Q: The target is a DUF2442 domain-containing protein from Francisellaceae, possibly just one domain of it.

Target sequence: MYWDIKKVNYKQHLKLEVEFVDGLKGDVCFAIDNLRGVFEPLKNTAEFKKFFIGNGHTIVWDCGVDVAPDRLHKDIKNKGVCIL

Starting antibody Fv: VH: EVQLQESGPSLVKPSQTLSLTCSVTGDSITVGESSWIRKFPGNKLEYMGYIEFDGETFYHPSLKSRISITRDTSKNQYYLQLNSVTTEDTATYYCARDQGSYWGQGTSVTVSS VL: DIVLTQSPATLSVTPGDSVSLSCRASQSVTLELHWYQQKSHESPRLLIKYASMSVSGIPSRFSGSGSGTDFTLSINSVETEDFGMYFCQQSKDIPATFGGGTKLEIK

Folding the sequences together gives this model.
Amino acid sequence: MYWDIKKVNYKQHLKLEVEFVDGLKGDVCFAIDNLRGVFEPLKNTAEFKKFFIGNGHTIVWDCGVDVAPDRLHKDIKNKGVCIL
Amino acid sequence: EVQLQESGPSLVKPSQTLSLTCSVTGDSITVGESSWIRKFPGNKLEYMGYIEFDGETFYHPSLKSRISITRDTSKNQYYLQLNSVTTEDTATYYCARDQGSYWGQGTSVTVSS
Amino acid sequence: DIVLTQSPATLSVTPGDSVSLSCRASQSVTLELHWYQQKSHESPRLLIKYASMSVSGIPSRFSGSGSGTDFTLSINSVETEDFGMYFCQQSKDIPATFGGGTKLEIK
Repeated sequence: MYWDIKKVNYKQHLKLEVEFVDGLKGDVCFAIDNLRGVFEPLKNTAEFKKFFIGNGHTIVWDCGVDVAPDRLHKDIKNKGVCIL
Repeated sequence: EVQLQESGPSLVKPSQTLSLTCSVTGDSITVGESSWIRKFPGNKLEYMGYIEFDGETFYHPSLKSRISITRDTSKNQYYLQLNSVTTEDTATYYCARDQGSYWGQGTSVTVSS
Repeated sequence: DIVLTQSPATLSVTPGDSVSLSCRASQSVTLELHWYQQKSHESPRLLIKYASMSVSGIPSRFSGSGSGTDFTLSINSVETEDFGMYFCQQSKDIPATFGGGTKLEIK
């Protein structure tokens, strides 16, 4: 899919840079107050840095959470950034 | 309730090192980032830098040669060390956490002979 | 460094007026623009994060809008406790930077 994630780089705590297979590139920022429930572990920087691109071409963390690439692509295309 | 409190000297001589402590209660500094901000005379704010849980630091480029931000997780404190101060470093210093959600009350530091 | 230019430098109003404060960035900060209030002898208080996102405990009369290089903080029906300094801050690039501030004062 054109919103498949090709590359993810850590920029700073709660901020990643994402590049999609279609060449779109932008930042994903996490608002700390929104990290609730299963996302709570990502408040910890050590856990936040344990991300990888999963088999579904999404961002996945070792603690088991992931984020949907189609929303990331839409927000970055329209606004240059996705705030989660 | 989360509270931050700055402590340290209010007067430092030029060429000396400024050392400040931020004591944190109500939350663990092992979560999120811990930052220092200063306000100069004339209401100009400068984001000095921050330290993450794993000890990685991010500094204002103009301060990078003389700034050190460190922490002690067992005391739930983090620290600012600014070397070789001049009168231009006179400011109110704040510690802050959680993307600016919590601030200390600020501590006034004068650099003077 | 990304320069944030706030205007006006001072805004004199009567309680009950609605006002808008401007922040302009020297280059795009996307949505990574935040607003703070600082009253005399107090620490800064976060009002709006990520251009328009609400902050718990902040009165709803405060709202933010904009993206890219042009941002606005709006205060609907100013109250007497709202007088003080207002700063914008960007987190897009290192170093994070603040605007020079707008002083909101009683007319």

How does this design sit?

A: The structures are model-generated, and the binding effects are predicted from them, not measured. H: and L: mark the heavy and light chains, unprefixed residues are the target's, and numbering is sequential along each chain.

The heavy chain covers His13 and the stretch from Lys43 to Lys49, where H:Glu52, H:Asp54 and H:Glu56 form salt bridges with Lys49. Its CDR-H3 meets Phe30 and Ile32. The light chain lies over a hydrophobic patch of Cys29, Ala31, Val81 and Ile83, with salt bridges to Lys15 and Asp33.

Q: Is L:Glu32Ile/L:Lys49Tyr an upgrade over this parent?

A: No, it's a predicted sideways move, so the parent stays. In CDR-L1, L:Ile32 gives up the Lys15 salt bridge but removes a negative charge near Asp27 and adds contact with Val81. In the framework, L:Tyr49 trades the Asp33 salt bridge for hydrogen bonding and rests against Ala31 and Ile32. The gains and losses may cancel.

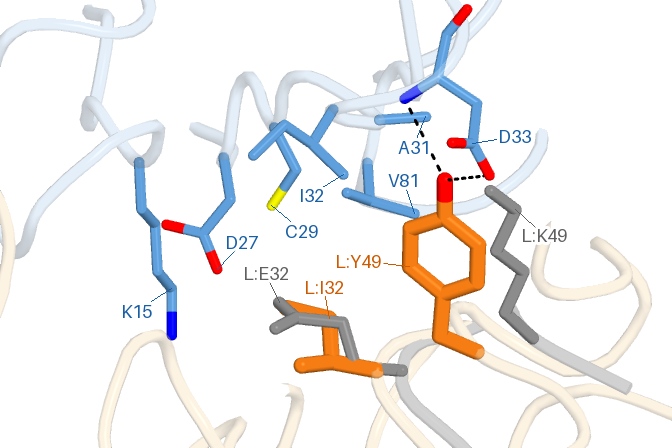
L:Glu32Ile/L:Lys49Tyr near Lys15, Asp27 and Asp33, with old side chains gray, new ones orange and target residues blue. These views use one predicted model apiece and draw its polar contacts as dashes; the text goes by what most predictions agree on, which may be fewer bonds.

Q: Does H:Glu52His/L:Lys49His/L:Met53Asn leave affinity intact?

A: No, predicted affinity drops sharply. In CDR-H2, H:His52 keeps contact with His13 but loses glutamate's hydrogen bonds and salt bridge. L:His49 gives up the Asp33 salt bridge, and polar L:Asn53 in CDR-L2 hardly reaches Ile83, which methionine covered. Any of these could contribute.

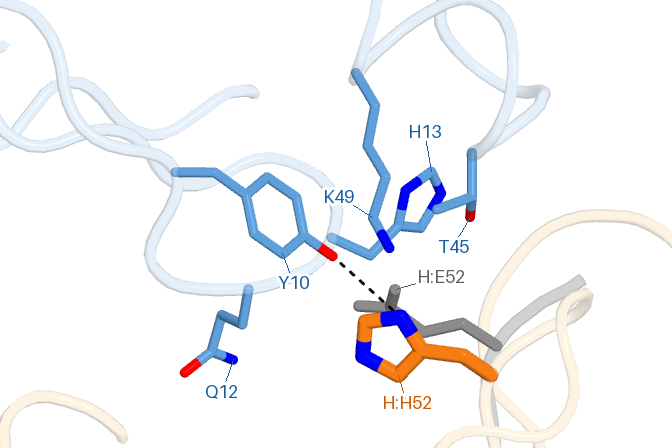
H:Glu52His beside Tyr10, His13 and Lys49.

Q: H:Val31Asn/L:Glu32Gln/L:Ser91Asp: good idea or bad idea for binding?

A: Good idea: predicted affinity rises, and this becomes the parent. Neutral L:Gln32 hydrogen-bonds to both Lys15 and Asp27, plausibly relieving the repulsion between glutamate and Asp27. In CDR-H1, H:Asn31 exchanges packing against Lys43 for a hydrogen bond to Asn44. In CDR-L3, L:Asp91 keeps the backbone bond to Lys15 and puts a complementary charge nearby. The credit belongs to the set.

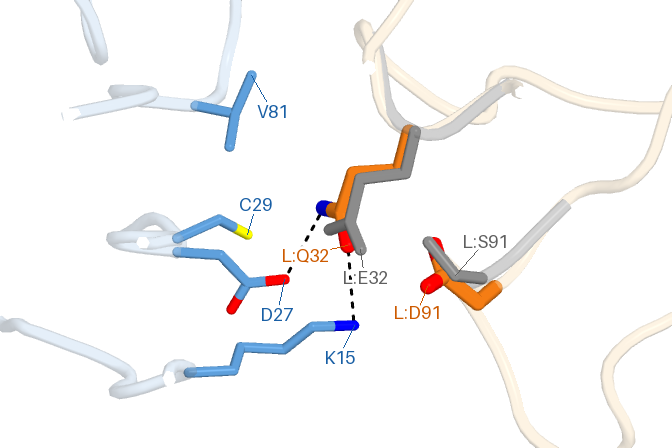
L:Glu32Gln/L:Ser91Asp near Lys15, Asp27, Cys29 and Val81.

Q: Does H:Phe53Met/L:Gln32Trp/L:Lys49Arg improve on the new parent?

A: No, it's a large predicted downgrade, with no reliable pose. In the parent, H:Phe53 lies against Thr45, Ala46 and Lys49, L:Gln32 links Lys15 and Asp27, and L:Lys49 pairs with Asp33. Tryptophan may be too bulky for glutamine's place, but the cause is unresolved.

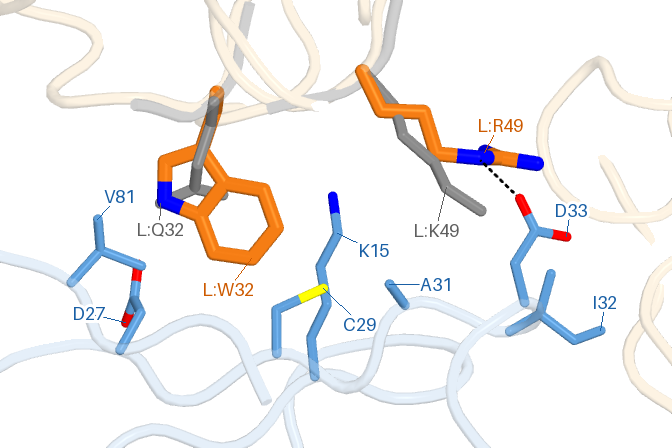
L:Gln32Trp/L:Lys49Arg with Lys15, Asp27 and Asp33.

Q: Does affinity survive H:Gly32Asp/H:Ser101Gln/L:Thr30Gly?

A: No, predicted affinity falls steeply, again without a trustworthy pose. The parent's H:Gly32 bonds to Thr45 through its backbone, an approach a side chain might obstruct. Glycine at L:30 removes the side chain lying against Gly80 and Val81, while H:Ser101 in CDR-H3 has no stable contact to lose.

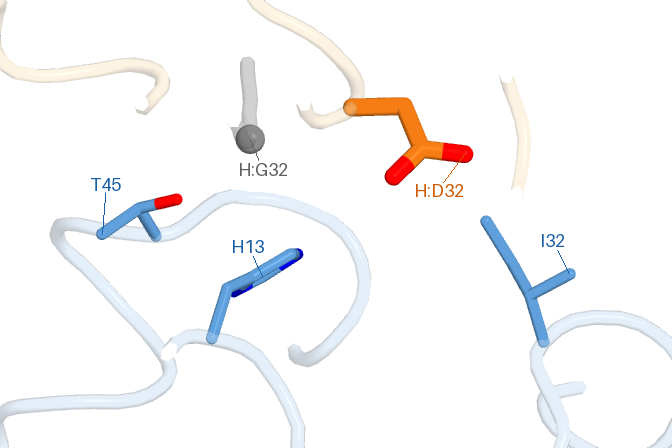
H:Gly32Asp with His13, Ile32 and Thr45.

Q: Is H:Gly32Ser/H:Phe53Leu/L:Lys92Tyr a good idea or a bad one?

A: A bad one; predicted binding drops. H:Ser32 loses the bond to Thr45, and neighboring H:Asn31 loses Asn44. H:Leu53 retains only Thr45 from the surface the aromatic ring covered. L:Tyr92, like the lysine, just grazes Lys15 and Asp27, so the heavy-chain mutations seem the likelier cause.

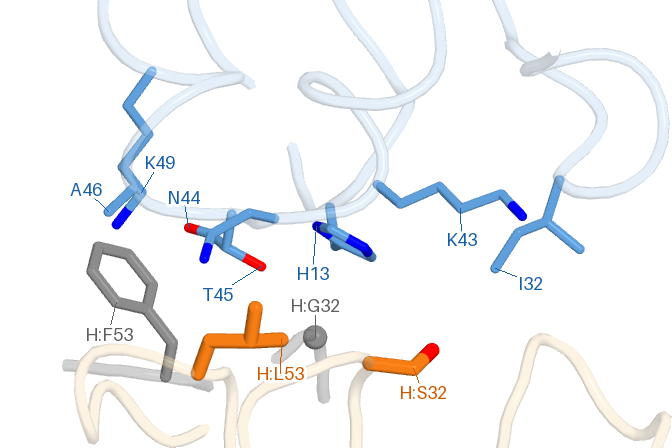
H:Gly32Ser/H:Phe53Leu near His13, Thr45, Ala46 and Lys49.

Q: Is L:Leu31Arg/L:Met53Val an upgrade?

A: No, it's predicted to be a major downgrade. L:Arg31 keeps Val81 but loses leucine's contact with Lys79, whose charge may repel it. Short L:Val53 only skims Ala31 and Ile83, where methionine packed. The salt bridge from L:Lys49 to Asp33 also goes, although L:Asp91 gains one with Lys15.

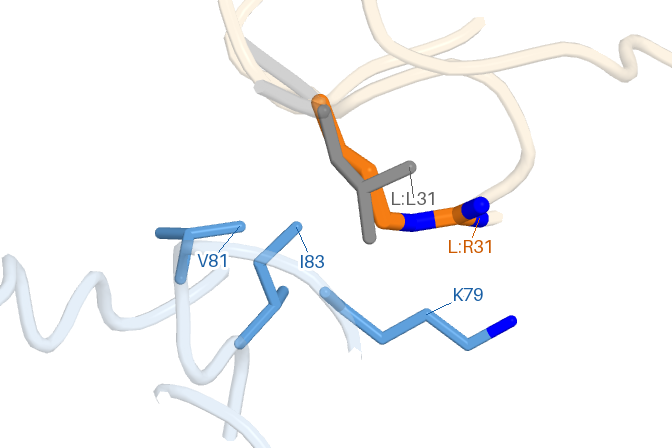
L:Leu31Arg beside Lys79, Val81 and Ile83.

Q: Does H:Glu52Tyr alone leave affinity intact?

A: No, predicted affinity drops. Glutamate hydrogen-bonds to Tyr10, whereas tyrosine just rests against His13. CDR-H1 also rearranges, losing bonds to Gln12, Asn44 and Thr45 while gaining one to Lys43. Like the earlier histidine, a ring seems a poor substitute for a flexible hydrogen-bond acceptor here.

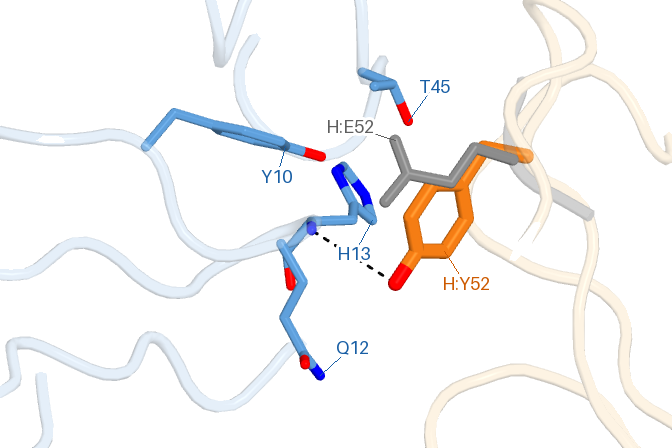
H:Glu52Tyr near Tyr10, His13 and Thr45, with the old binder laid onto the new pose.

Q: Good idea or bad idea: H:Asp54Leu/H:Ser101Leu?

A: Good idea: predicted affinity rises, making this the parent. H:Leu54 surrenders the Lys49 salt bridge but packs against Thr45, Ala46 and Lys49, and H:Leu101 reaches Asp33. Exposed salt bridges often contribute little, so covering this helix may be worth more, though the two leucines are not separated. H:Glu52 now bonds to Thr45, and H:Asn31 and H:Gly32 shift to Lys43.

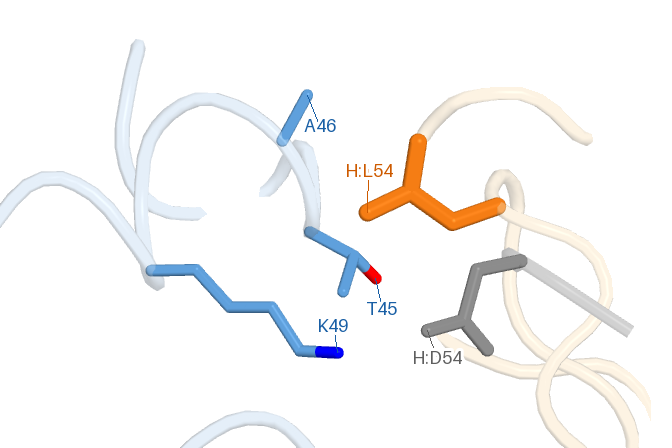
H:Asp54Leu beside Thr45, Ala46 and Lys49.

Q: Is H:Phe58Trp a move up from there?

A: No, it's sideways in the predictions, and the parent stays. The larger CDR-H2 ring leaves Gln12 and only brushes Lys11. L:Ile94 also loses Gln12, while H:Phe53 gains Ala46. This suggests some tolerance around Gln12.

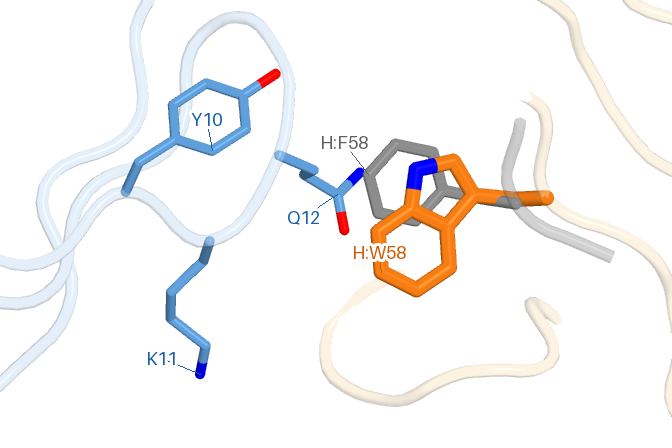
H:Phe58Trp near Tyr10, Lys11 and Gln12.

Q: Does affinity hold with H:Tyr50Arg/L:Leu31Pro?

A: No, predicted affinity plunges, and no dependable pose emerges. Arginine puts a charge where H:Tyr50 sits close to Gln12 and His13. Proline removes the leucine lying against Lys79 and Val81 and may distort CDR-L1. Either could be responsible.

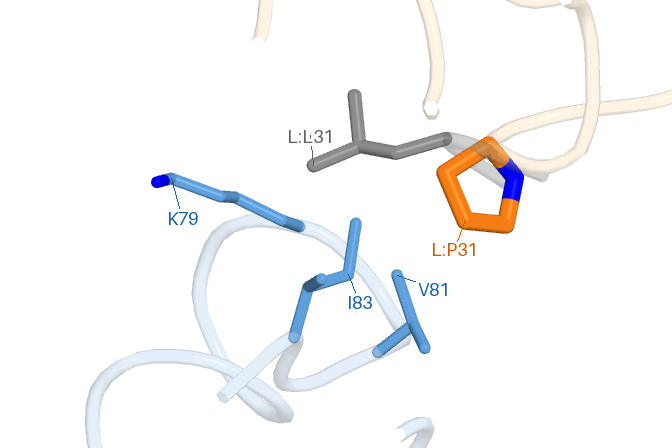
L:Leu31Pro with Lys79, Val81 and Ile83.

Q: And H:Thr30Asp, good or bad for binding?

A: Good: predicted affinity rises, and it joins the parent. This CDR-H1 position makes the same backbone hydrogen bond to Asn44 before and after, while H:Phe53 gains contact with Asn44 and Ala46. A negative charge might suit this lysine-bearing stretch, but the contacts don't clearly explain the gain.

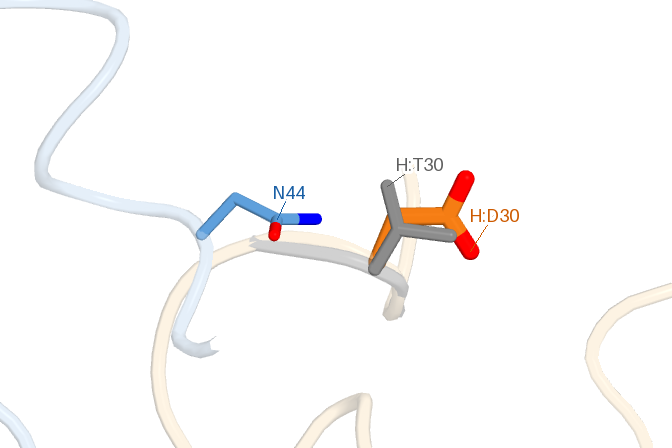
H:Thr30Asp beside Asn44.

Q: Is H:Gly32Asp/L:Lys92Arg an upgrade on that?

A: No, it's a steep predicted downgrade. H:Asp32 touches His13 and loses glycine's backbone bond to Lys43. H:Asp30 lets go of Asn44, although H:Asn31 finds new bonds. L:Arg92 remains as peripheral as the lysine. Every variant replacing H:Gly32 has fared worse, suggesting little room for a side chain, though each carries other mutations.

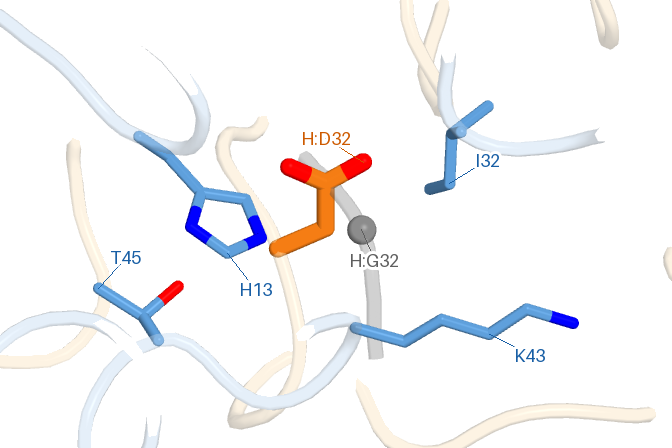
H:Gly32Asp near His13, Ile32, Lys43 and Thr45.

Q: Does H:Leu54Asp/H:Gln99Glu preserve affinity?

A: No, predicted affinity drops. H:Asp54 regains the Lys49 salt bridge at the expense of leucine's packing. In CDR-H3, H:Gln99 hydrogen-bonds to the backbone of Phe30 and Ile32, whereas glutamate merely brushes His13 and Leu14. Glutamate lacks the amide's hydrogen-bond donor, which may be why it leaves.

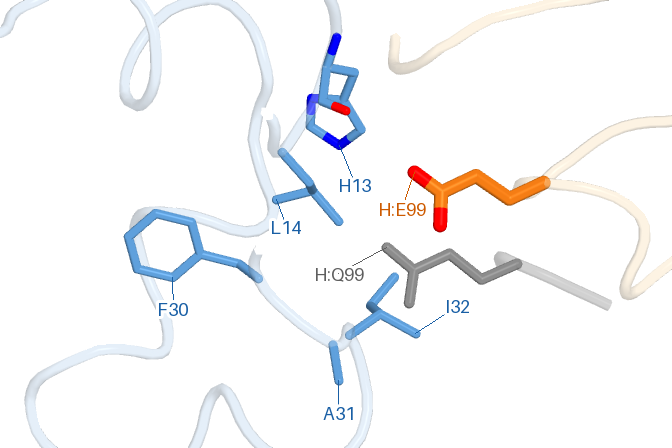
H:Gln99Glu near His13, Leu14, Phe30 and Ile32.

Q: L:Tyr50Glu/L:Ile94Leu: good idea or bad?

A: Bad idea; predicted binding falls sharply. In CDR-L2, L:Tyr50 covers Cys29, Ala31 and Ile83, but glutamate keeps only Ile83 and brings a charge to a nonpolar surface. L:Leu94 in CDR-L3 largely loses isoleucine's contact with Gln12. Since losing that contact was tolerated earlier, the tyrosine is the likelier cause.

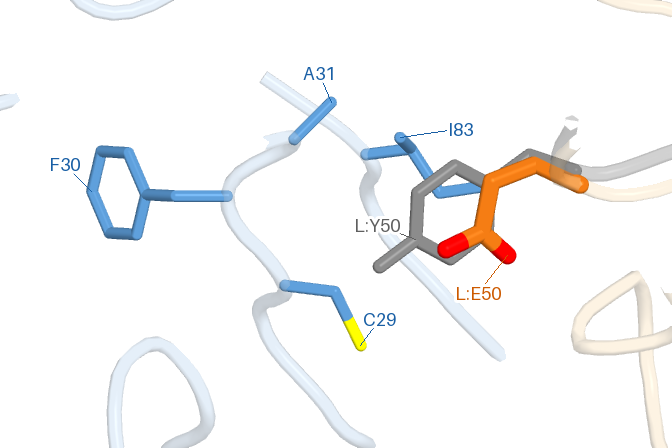
L:Tyr50Glu beside Cys29, Ala31 and Ile83.

Q: Is H:Leu54Asp/L:Asp91Ser an upgrade over the parent?

A: No, it's a predicted downgrade. H:Asp54 again exchanges helix packing for the salt bridge. L:Ser91 keeps the backbone bond to Lys15 but removes the nearby negative charge. Both variants restoring H:Asp54 do worse, which supports leucine without isolating it.

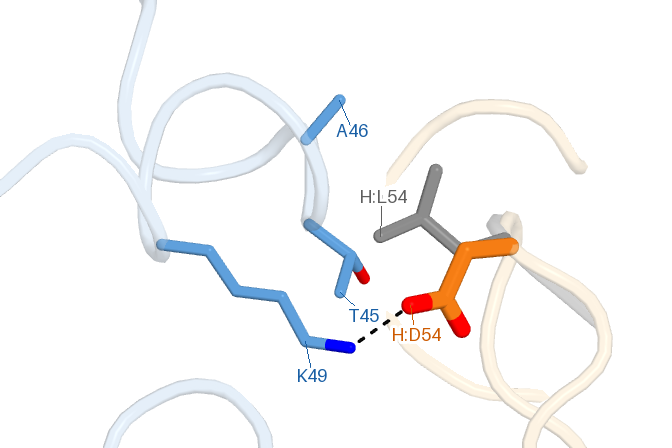
H:Leu54Asp beside Thr45, Ala46 and Lys49.

Q: Does L:Tyr50Arg leave affinity intact?

A: No, predicted affinity falls heavily, with no credible pose. This mutation stands alone, so the loss traces to replacing the ring over Cys29, Ala31 and Ile83. Taken with the glutamate variant, it suggests this patch accepts neither charge in place of tyrosine.

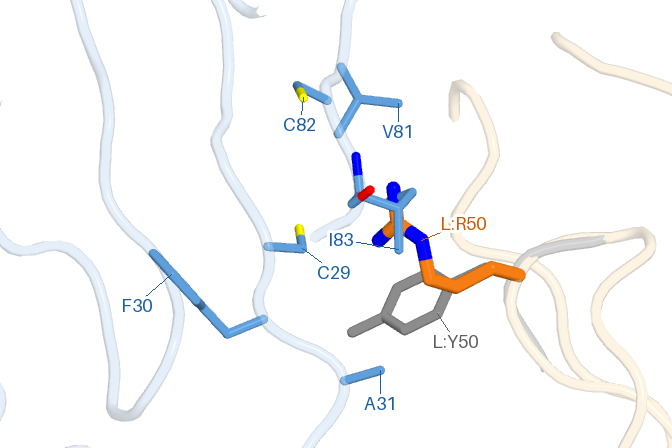
L:Tyr50Arg near Cys29, Ala31 and Ile83, with the variant laid onto the earlier design's pose.

Q: Which design comes out best?

A: The one carrying H:Thr30Asp/H:Val31Asn/H:Asp54Leu/H:Ser101Leu/L:Glu32Gln/L:Ser91Asp. It is predicted to bind far better than the start, with a confidently modelled interface.

Final sequences: VH: EVQLQESGPSLVKPSQTLSLTCSVTGDSIDNGESSWIRKFPGNKLEYMGYIEFLGETFYHPSLKSRISITRDTSKNQYYLQLNSVTTEDTATYYCARDQGLYWGQGTSVTVSS VL: DIVLTQSPATLSVTPGDSVSLSCRASQSVTLQLHWYQQKSHESPRLLIKYASMSVSGIPSRFSGSGSGTDFTLSINSVETEDFGMYFCQQDKDIPATFGGGTKLEIK

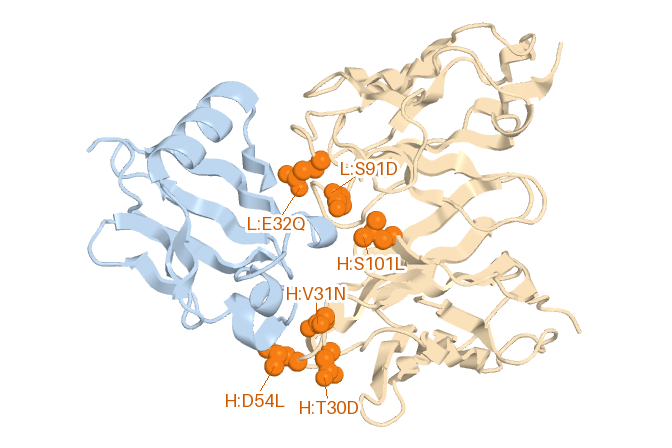
The final complex, with the target pale blue, the binder pale orange and side chains that differ from the start as orange spheres.

Q: What does this target want from a binder?

A: The predictions favor nonpolar cover for two surfaces. L:Tyr50, L:Leu31 and L:Met53 lie over the patch around Cys29, Ala31, Val81 and Ile83, while H:Phe53 and H:Leu54 cover the region around Thr45 and Ala46. H:Leu101 adds contact at Asp33.

Around these, they favor well-matched polar groups: neutral L:Gln32 between Lys15 and Asp27, L:Asp91 near Lys15, the H:Gln99 amide against the Phe30 and Ile32 backbone, and L:Lys49 facing Asp33. On the other flank, they favor acidic H:Asp30 and H:Glu52, with H:Gly32 allowing a close backbone approach to Lys43.

They disfavor charge at L:50 or L:31, rings at H:52, side chains at H:32, shorter residues at L:53, and trading H:Leu54's packing for a salt bridge. Single mutations support the preferences at L:50, H:52 and H:30; the others are inferred from combinations.